# A nanobody against a Pseudomonas DUF2622 protein

The starting design is a nanobody of 113 residues that lies across a helix and the neighbouring strands of its target, a DUF2622 domain-containing protein from Pseudomonas. All structures and changes in binding described here are computed predictions, and none has been checked by experiment.

Target sequence: MALYLVRVELFNANGDDYTELHDQLEARGLYRKIRADGGGVYDMPSGTYFGESELSTIRLQEWVSGVADPHSHPKAASVFVAQVGDWQSFLHRS

Starting nanobody: QVQLVESGGGLVQPGRSLRLSCAASGYIYKYAPMAWYRQAPGKQRELVASIYGDGETNYADSVKGRFTISRDNGKNTVYLQMNSLKPEDTAVYYCNVGFLNYWGQGTQVTVSS

The predicted pose of the binder on its target:
């Protein structure tokens, strides 16, 4: 298991497309929210997901693109995947 | 606030079955991966089974073929069907939402002659 930050941008997508994408990524443990050490839940920036995966970086990117591309037209979704070591944030509570 | 509540535990004879339920309430992800863990007295908590939002499952070797994890995303509920129970399955069983680290209070399962 490794920790990942995933950023996705869809083109010409509507609200239902984003909702479906969010649900699909959540199904594999990629969340638009994180839980702080103190127990509060905070919102990631728009189009940004955080979580753990047993996939390698390239396999995770391929999987995320496969899920996102049907929601994006005429360009394929922009997808960025980075394995995370140290991280810090200022985020707003959900 | 997220709450996970396990139920369905009890005392049963070896070879019998139990069905555990985990009901999620509050702010919970409809498709978040979920898991069952168990902890016997004096032992470390161990993974029993997990299920992804898309339905893919994983099992500990000790329970494969006997236990089945399932989910009802419409009810925010995860189940553990435990068949052919053995004394070594005696433990407190906990429901969990993985990375987000939400845990239930546990339900006792006791398998004894």
């Amino acid at each position: 298991m490794a920790l990942y930050l995933v950023r996705v941008e869809l083109f010409n997508a509507n609200g239902d497309d984003y909702t479906e994408l969010h649900d699909q990524l959540e199904a594999r443990g990629l969340y638009r929210k994180i839980r702080a050490d103190g127990g509060g839940v905070y919102d990631m920036p728009s189009g940004t997901y955080f979580g753990e995966s047993e996939l390698s970086t390239i396999r995770l990117q391929e999987w995320v693109s496969g899920v996102a591309d049907p929601h994006s037209h005429p360009k394929a979704a922009s997808v960025f995947v980075a394995q995370v070591g140290d991280w810090q944030s200022f985020l707003h509570r959900s | 606030q997220v709450q996970l509540v396990e139920s369905g535990g009890g005392l049963v004879q070896p070879g019998r079955s139990l069905r555990l339920s985990c009901a999620a309430s509050g702010y919970i992800y409809k498709y978040a991966p979920m898991a069952w863990y168990r902890q016997a007295p004096g032992k470390q908590r161990e993974l029993v089974a997990s299920i992804y939002g898309d339905g893919e499952t994983n099992y500990a070797d000790s329970v494969k073929g006997r236990f089945t994890i399932s989910r009802d995303n419409g009810k925010n509920t995860v189940y553990l069907q435990m068949n052919s129970l053995k004394p070594e399955d005696t433990a407190v069983y906990y429901c969990n939402v993985g990375f987000l680290n939400y845990w239930g209070q546990g339900t006792q399962v006791t398998v004894s002659s």

Numbering is sequential along each chain, not by an antibody scheme. The binder's CDR1 covers target D23, E26 and A27 on the helix and reaches target Y31 and K33. CDR2 gathers around target R28. In CDR3, binder F99 rests against target L3, Y31, F50, G51 and E52, while binder residues 100 to 102 run alongside target R35. Each step edits the reference, the best design so far, and is compared with it.

## Step 1. Y27->E/Y31->F/Y52->W

The variant scores below the starting design, which remains the reference. It has no reliable pose, so its contacts cannot be read. The replaced tyrosines lie against target K33 (binder Y27), the helix (binder Y31) and R28 (binder Y52), and the loss cannot be assigned among them.

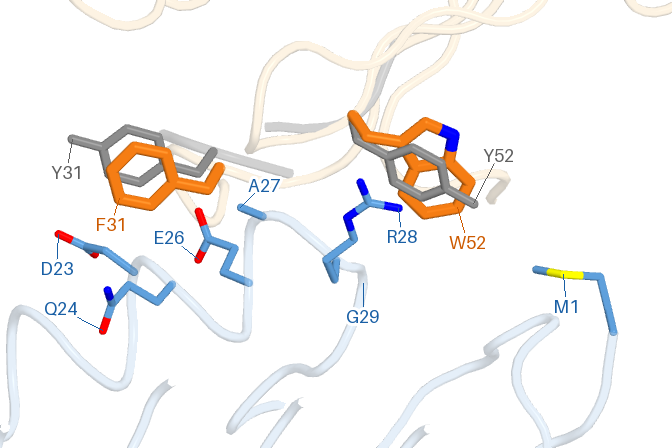
Y31->F and Y52->W laid onto the earlier design's pose near target D23, E26, A27 and R28, with old side chains gray, new ones orange and target residues blue. Each close-up shows one of several predicted models, with close polar atoms joined by dashes; a bond that most other predictions lack is treated as absent in the text.

## Step 2. Y27->D/E56->D/L100->F

The modelled interface improves, and all three edits are carried forward. In CDR3, binder F100 extends the leucine's contact with target Y31 to K33 and V41, though backbone hydrogen bonds to target R35 disappear. Binder D56 keeps the salt bridge to target R28, whereas D27 gives up the contact with target K33. Binder Y52 gains a hydrogen bond to target E54. No single edit can be credited.

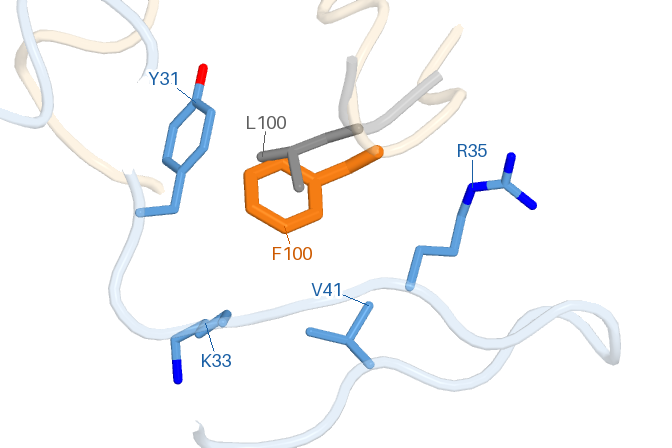
L100->F beside target Y31, K33, R35 and V41.

## Step 3. G98->P

By the model, this variant is more likely to bind, and it becomes the reference. Contacts do not explain the gain: neither residue touches the target consistently, and binder Y52 and N101 loosen their hold on target E54 and R35. Proline restricts the backbone, so it may steady CDR3 just ahead of binder F99.

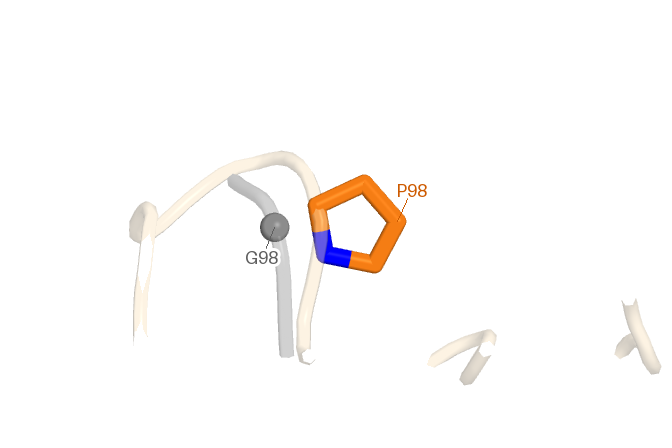
G98->P, with no target residue close enough to be drawn.

## Step 4. Y31->F/G53->S/N101->T

This combination scores far below the reference and is discarded. No dependable pose emerges. In the reference, binder Y31 covers the helix, N101 grazes target R35, and G53 makes a backbone hydrogen bond with target A27. A side chain at 53 might crowd that close approach, but the edit is not tested alone.

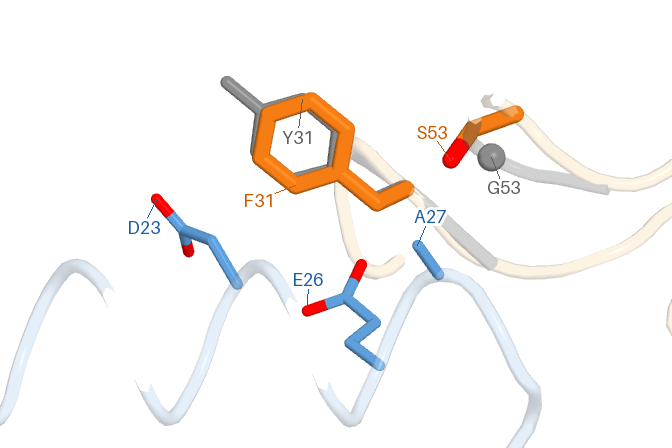
Y31->F and G53->S near target D23, E26 and A27.

## Step 5. Y31->F/A32->W/D56->Q

The modelled interface deteriorates, so the reference stands. Binder W32 gains a hydrogen bond to target E26 and contact with K33, but binder K30 and F31 lose their backbone bonds to that glutamate. In CDR2, Q56 offers target R28 a hydrogen bond in place of a salt bridge. Either the rearranged CDR1 or the missing charge could outweigh the new contacts.

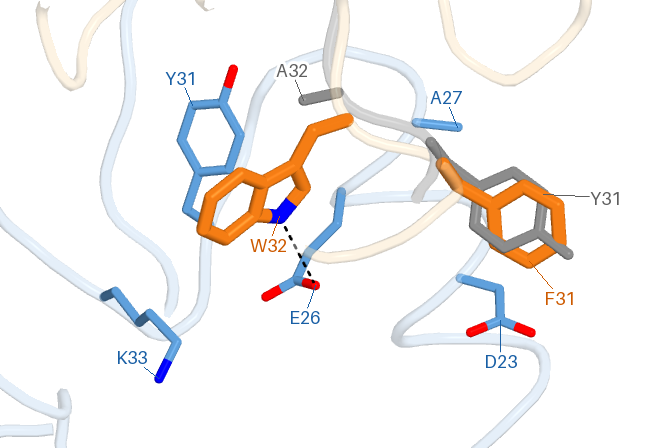
Y31->F and A32->W among target D23, E26, A27, Y31 and K33.

## Step 6. D56->N

The variant is less likely to bind, by the model, and is dropped. Binder D56 lies against target R28 and forms a salt bridge with it, whereas N56 hardly reaches it. The two side chains are almost the same shape, which points to negative charge as the useful property.

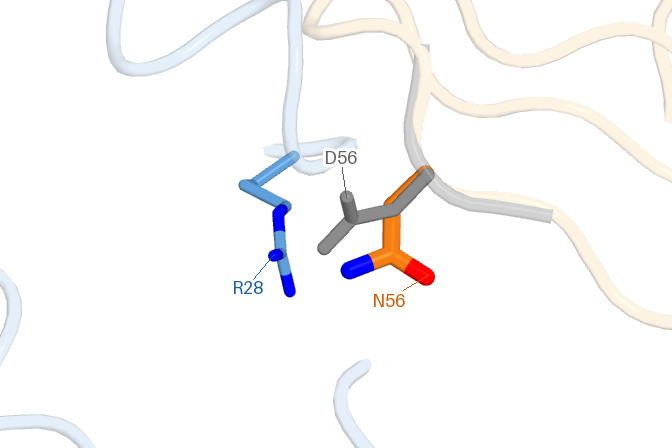
D56->N next to target R28.

## Step 7. Y29->F

This edit scores above the reference and is kept. In CDR1, binder F29 retains the tyrosine's contacts with target Y31 and K33 and adds E26, while binder F100 now reaches target I34. Without its hydroxyl, the ring may settle more easily between the target's aromatic ring and the nonpolar parts of its charged side chains.

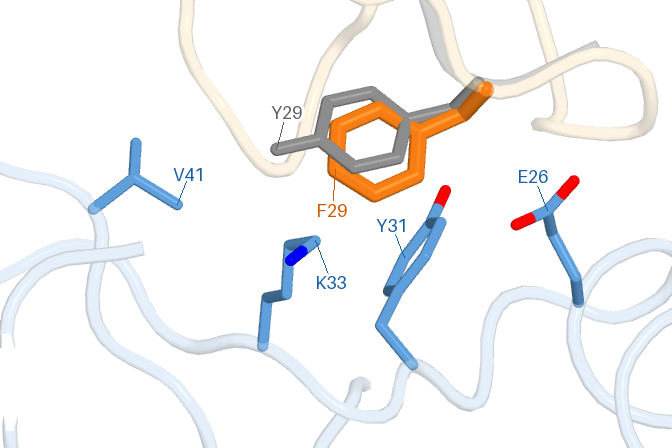
Y29->F among target E26, Y31, K33 and V41.

## Step 8. F100->D

The modelled interface deteriorates sharply, and the edit is rejected. Binder F100 covers target Y31, K33, I34, R35 and V41, but with aspartate the model finds no convincing pose. Despite the positive charges nearby, this patch appears to need a nonpolar partner, probably because a short carboxylate covers little surface and is costly to remove from water.

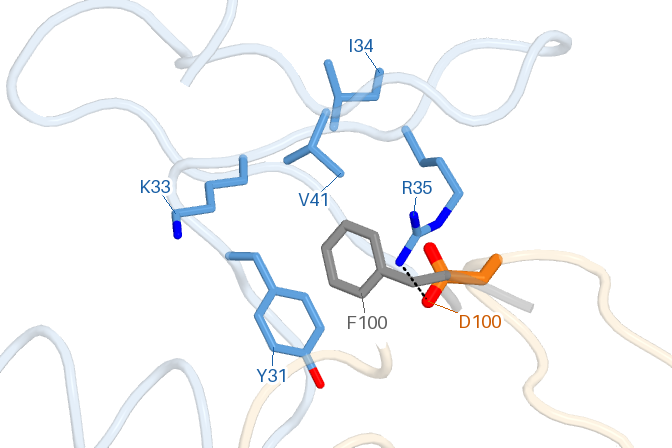
F100->D facing target Y31, K33, I34, R35 and V41.

## Step 9. Y31->W

Tryptophan scores below the reference and is not kept. Binder W31 preserves the contacts with target D23, E26 and A27 and the backbone bond to E26, and even adds a hydrogen bond to D23. The contacts therefore do not account for the decline, although the larger ring may fit the helix less comfortably.

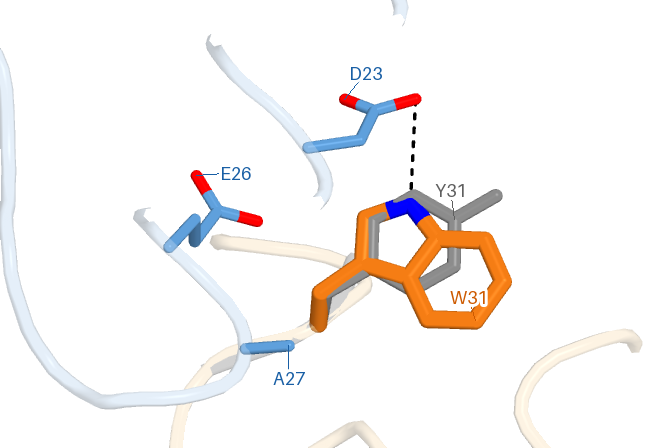
Y31->W against target D23, E26 and A27.

## Step 10. Y31->V/P33->L/D54->R

By the model, the variant is much less likely to bind, and the reference is unchanged. Its placement is uncertain. The edits remove the binder's ring from the helix, replace the proline resting on target A27 and G29, and put a positive charge where binder D54 pairs with target R28. Repulsion is plausible, but any of these could contribute.

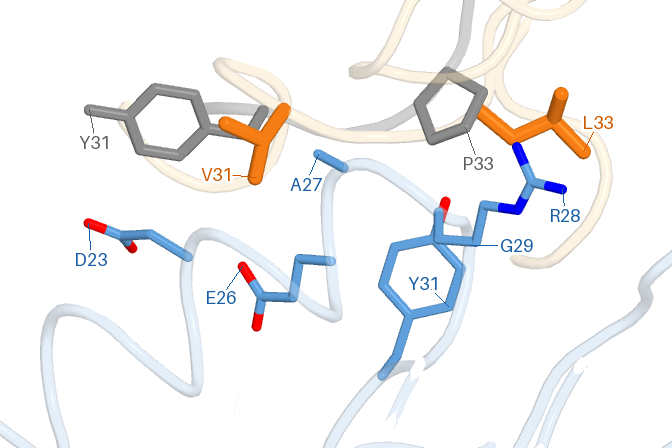
Y31->V and P33->L near target D23, E26, A27, G29 and Y31.

## Step 11. Y31->F/F100->L

The modelled interface improves, making this variant the reference. Binder F31 keeps the tyrosine's contacts with the helix. The restored L100 covers less surface than phenylalanine, but its backbone and that of binder N101 again hydrogen-bond to target R35, against which binder Y102 now lies. This recovered arrangement may explain the gain, though the edits are not separated. Y31->F also appears in steps 1, 4 and 5, so those losses need not reflect that edit.

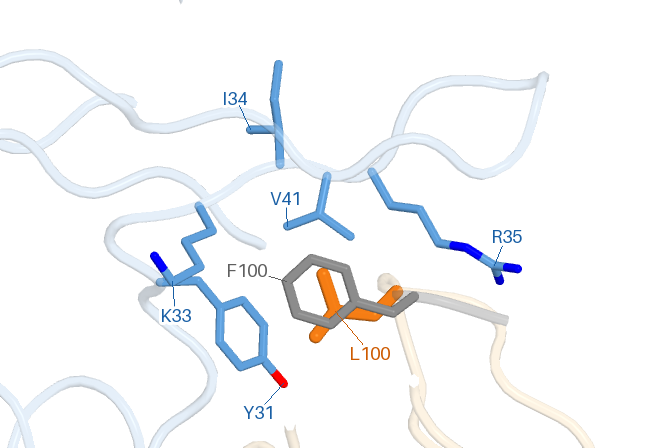
F100->L beside target Y31, K33, I34, R35 and V41.

## Step 12. G53->N/Y102->A

The pair scores far below the reference and is set aside. The model cannot place the binder with confidence. One edit adds a side chain where the binder's backbone meets target A27, and the other removes the ring lying on target R35. Their effects cannot be distinguished here.

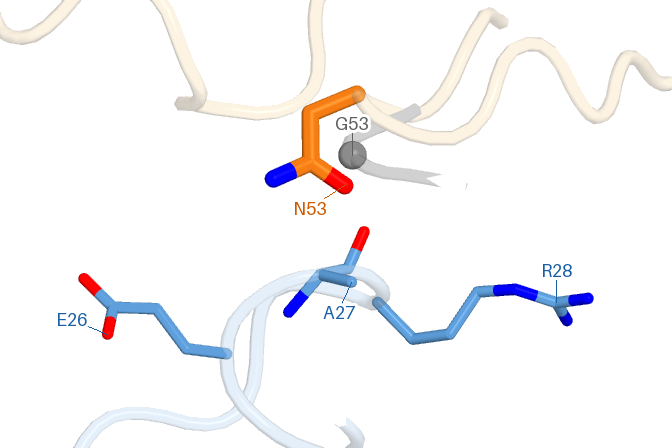
G53->N near target E26, A27 and R28.

## Step 13. P98->S/Y102->L

The modelled interface deteriorates markedly, and neither edit is retained. Binder L102 only brushes target R35, and L100 loses its backbone bond there. Binder S98 lacks the proline's marginal contact with target Y31, while binder F29 slips off target E26 and K33. A more flexible CDR3 and the missing ring may both matter.

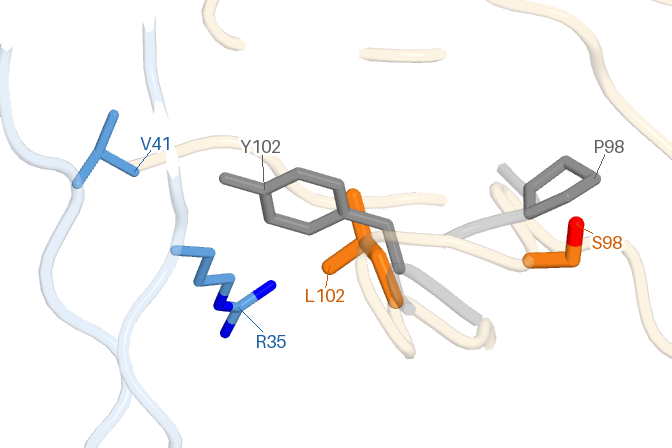
Y102->L and P98->S, with target R35 and V41.

## Step 14. Y102->S

This single edit leaves the design far less likely to bind, by the model, and is rejected. Binder S102 makes no lasting contact with the target. The backbone bond from binder N101 to target R35 gives way to one from F99, and binder L100 leaves target Y31. Aromatic rings stack well against arginine, so Y102 probably anchors this end of CDR3, consistent with steps 12 and 13.

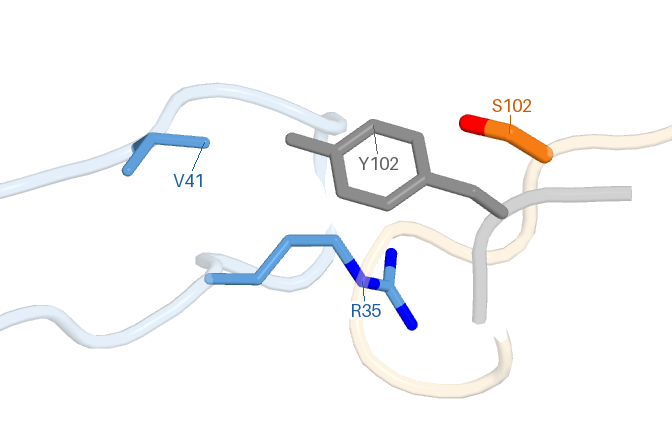
Y102->S near target R35 and V41.

## Step 15. Y52->L/D56->S

The variant scores below the reference and is dropped. Binder L52 still lies against target R28, but S56 loses both contact and salt bridge with it. Step 6 suggests that the lost charge could suffice to explain this, leaving the effect of leucine unresolved.

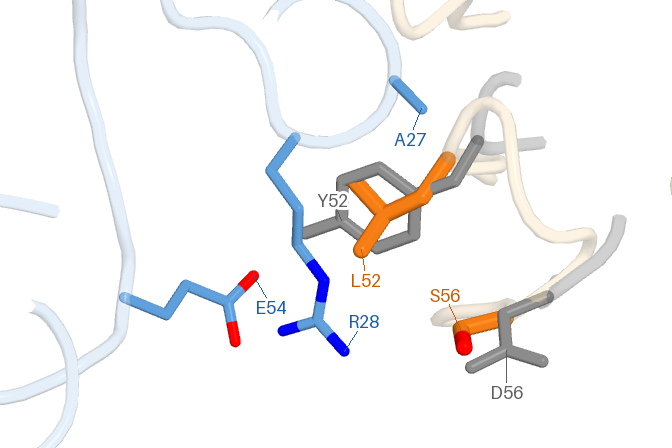
Y52->L and D56->S near target A27, R28 and E54.

## Step 16. F29->L/D54->S

A large deterioration of the modelled interface follows, so the reference holds. Binder L29 touches target E26 and K33 but no longer Y31, and binder S54 reduces the salt bridge with target R28 to a hydrogen bond. Binder P33 also shifts from target A27 to Y31. The lost ring and the lost charge are both plausible causes.

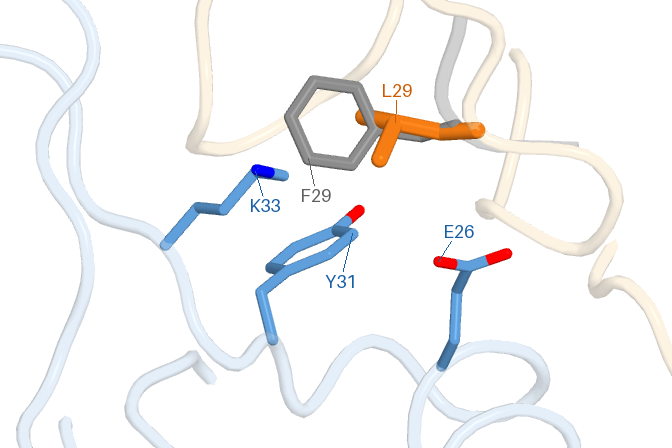
F29->L among target E26, Y31 and K33.

## Step 17. F29->D/F31->H

By the model, binding becomes much less likely, and both edits are discarded. Binder D29 brings a negative charge close to target D23 and E26, which probably repels it. Binder H31 keeps contact only with target A27, and the CDR1 backbone bonds to target E26 vanish. A new salt bridge between binder D27 and target K33 does not compensate.

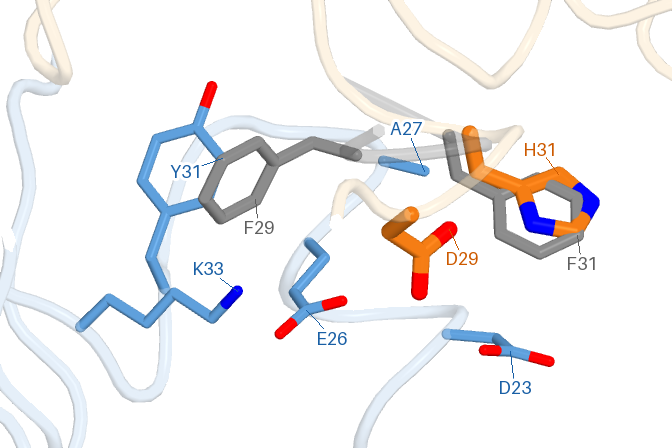
F31->H and F29->D near target D23, E26, A27, Y31 and K33.

## Step 18. K30->Y/F31->N

The variant scores well below the reference, by a large margin, and is not adopted. Binder Y30 loses the backbone bond to target E26. Binder N31 keeps its own and adds a hydrogen bond to the backbone of target D23, but no longer lies against that residue. A small polar group may be a poor substitute for the ring, although K30->Y could also be responsible.

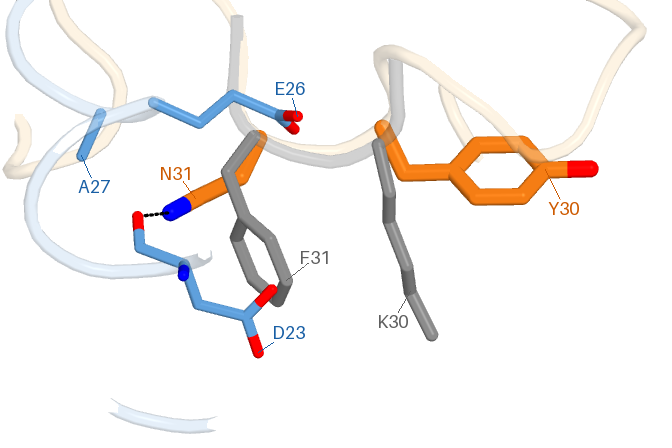
F31->N and K30->Y beside target D23, E26 and A27.

## The final design and what the target wants

The best design is that of step 11, carrying Y27->D/Y29->F/Y31->F/E56->D/G98->P. It scores far above the starting design, and its interface is predicted with confidence.

Final nanobody: QVQLVESGGGLVQPGRSLRLSCAASGDIFKFAPMAWYRQAPGKQRELVASIYGDGDTNYADSVKGRFTISRDNGKNTVYLQMNSLKPEDTAVYYCNVPFLNYWGQGTQVTVSS

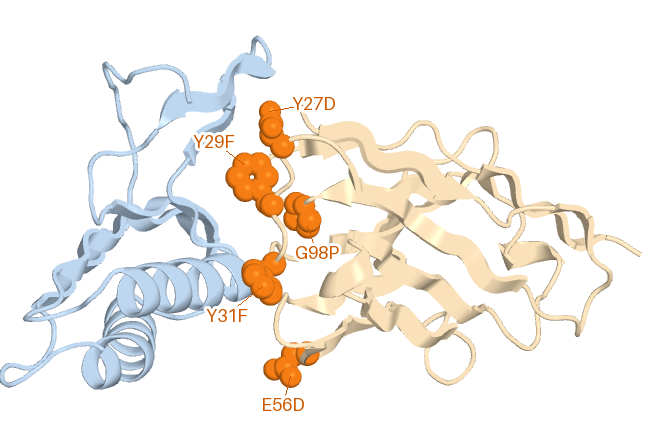
The final complex, with the target pale blue, the binder pale orange and side chains that differ from the start as orange spheres.

In CDR1, the predictions favor phenylalanine at binder 29, between target E26, Y31 and K33, and a ring of phenylalanine or tyrosine size at binder 31, on the helix. The backbones of binder 30 and 31 should keep their hydrogen bonds to target E26. In CDR2, they favor acidic residues at binder 54 and 56 around target R28, with direct evidence at 56. Binder Y52 and G53 are best retained, though neither is edited alone.

In CDR3, the predictions favor proline at binder 98, a hydrophobic residue at 100, and tyrosine at 102 against target R35. Leucine at 100 preserves the backbone bonds to that arginine. Binder F99 makes broad contact with the target's strands, but its importance is untested.

The changes to avoid, by the model, are acidic residues at binder 29 or 100, tryptophan or small side chains at 31, loss of negative charge beside target R28, and removal of the ring at binder 102, although the evidence against aspartate at 29 and small residues at 31 comes from combined edits. An added hydrogen bond or salt bridge does not by itself make a better design on this surface.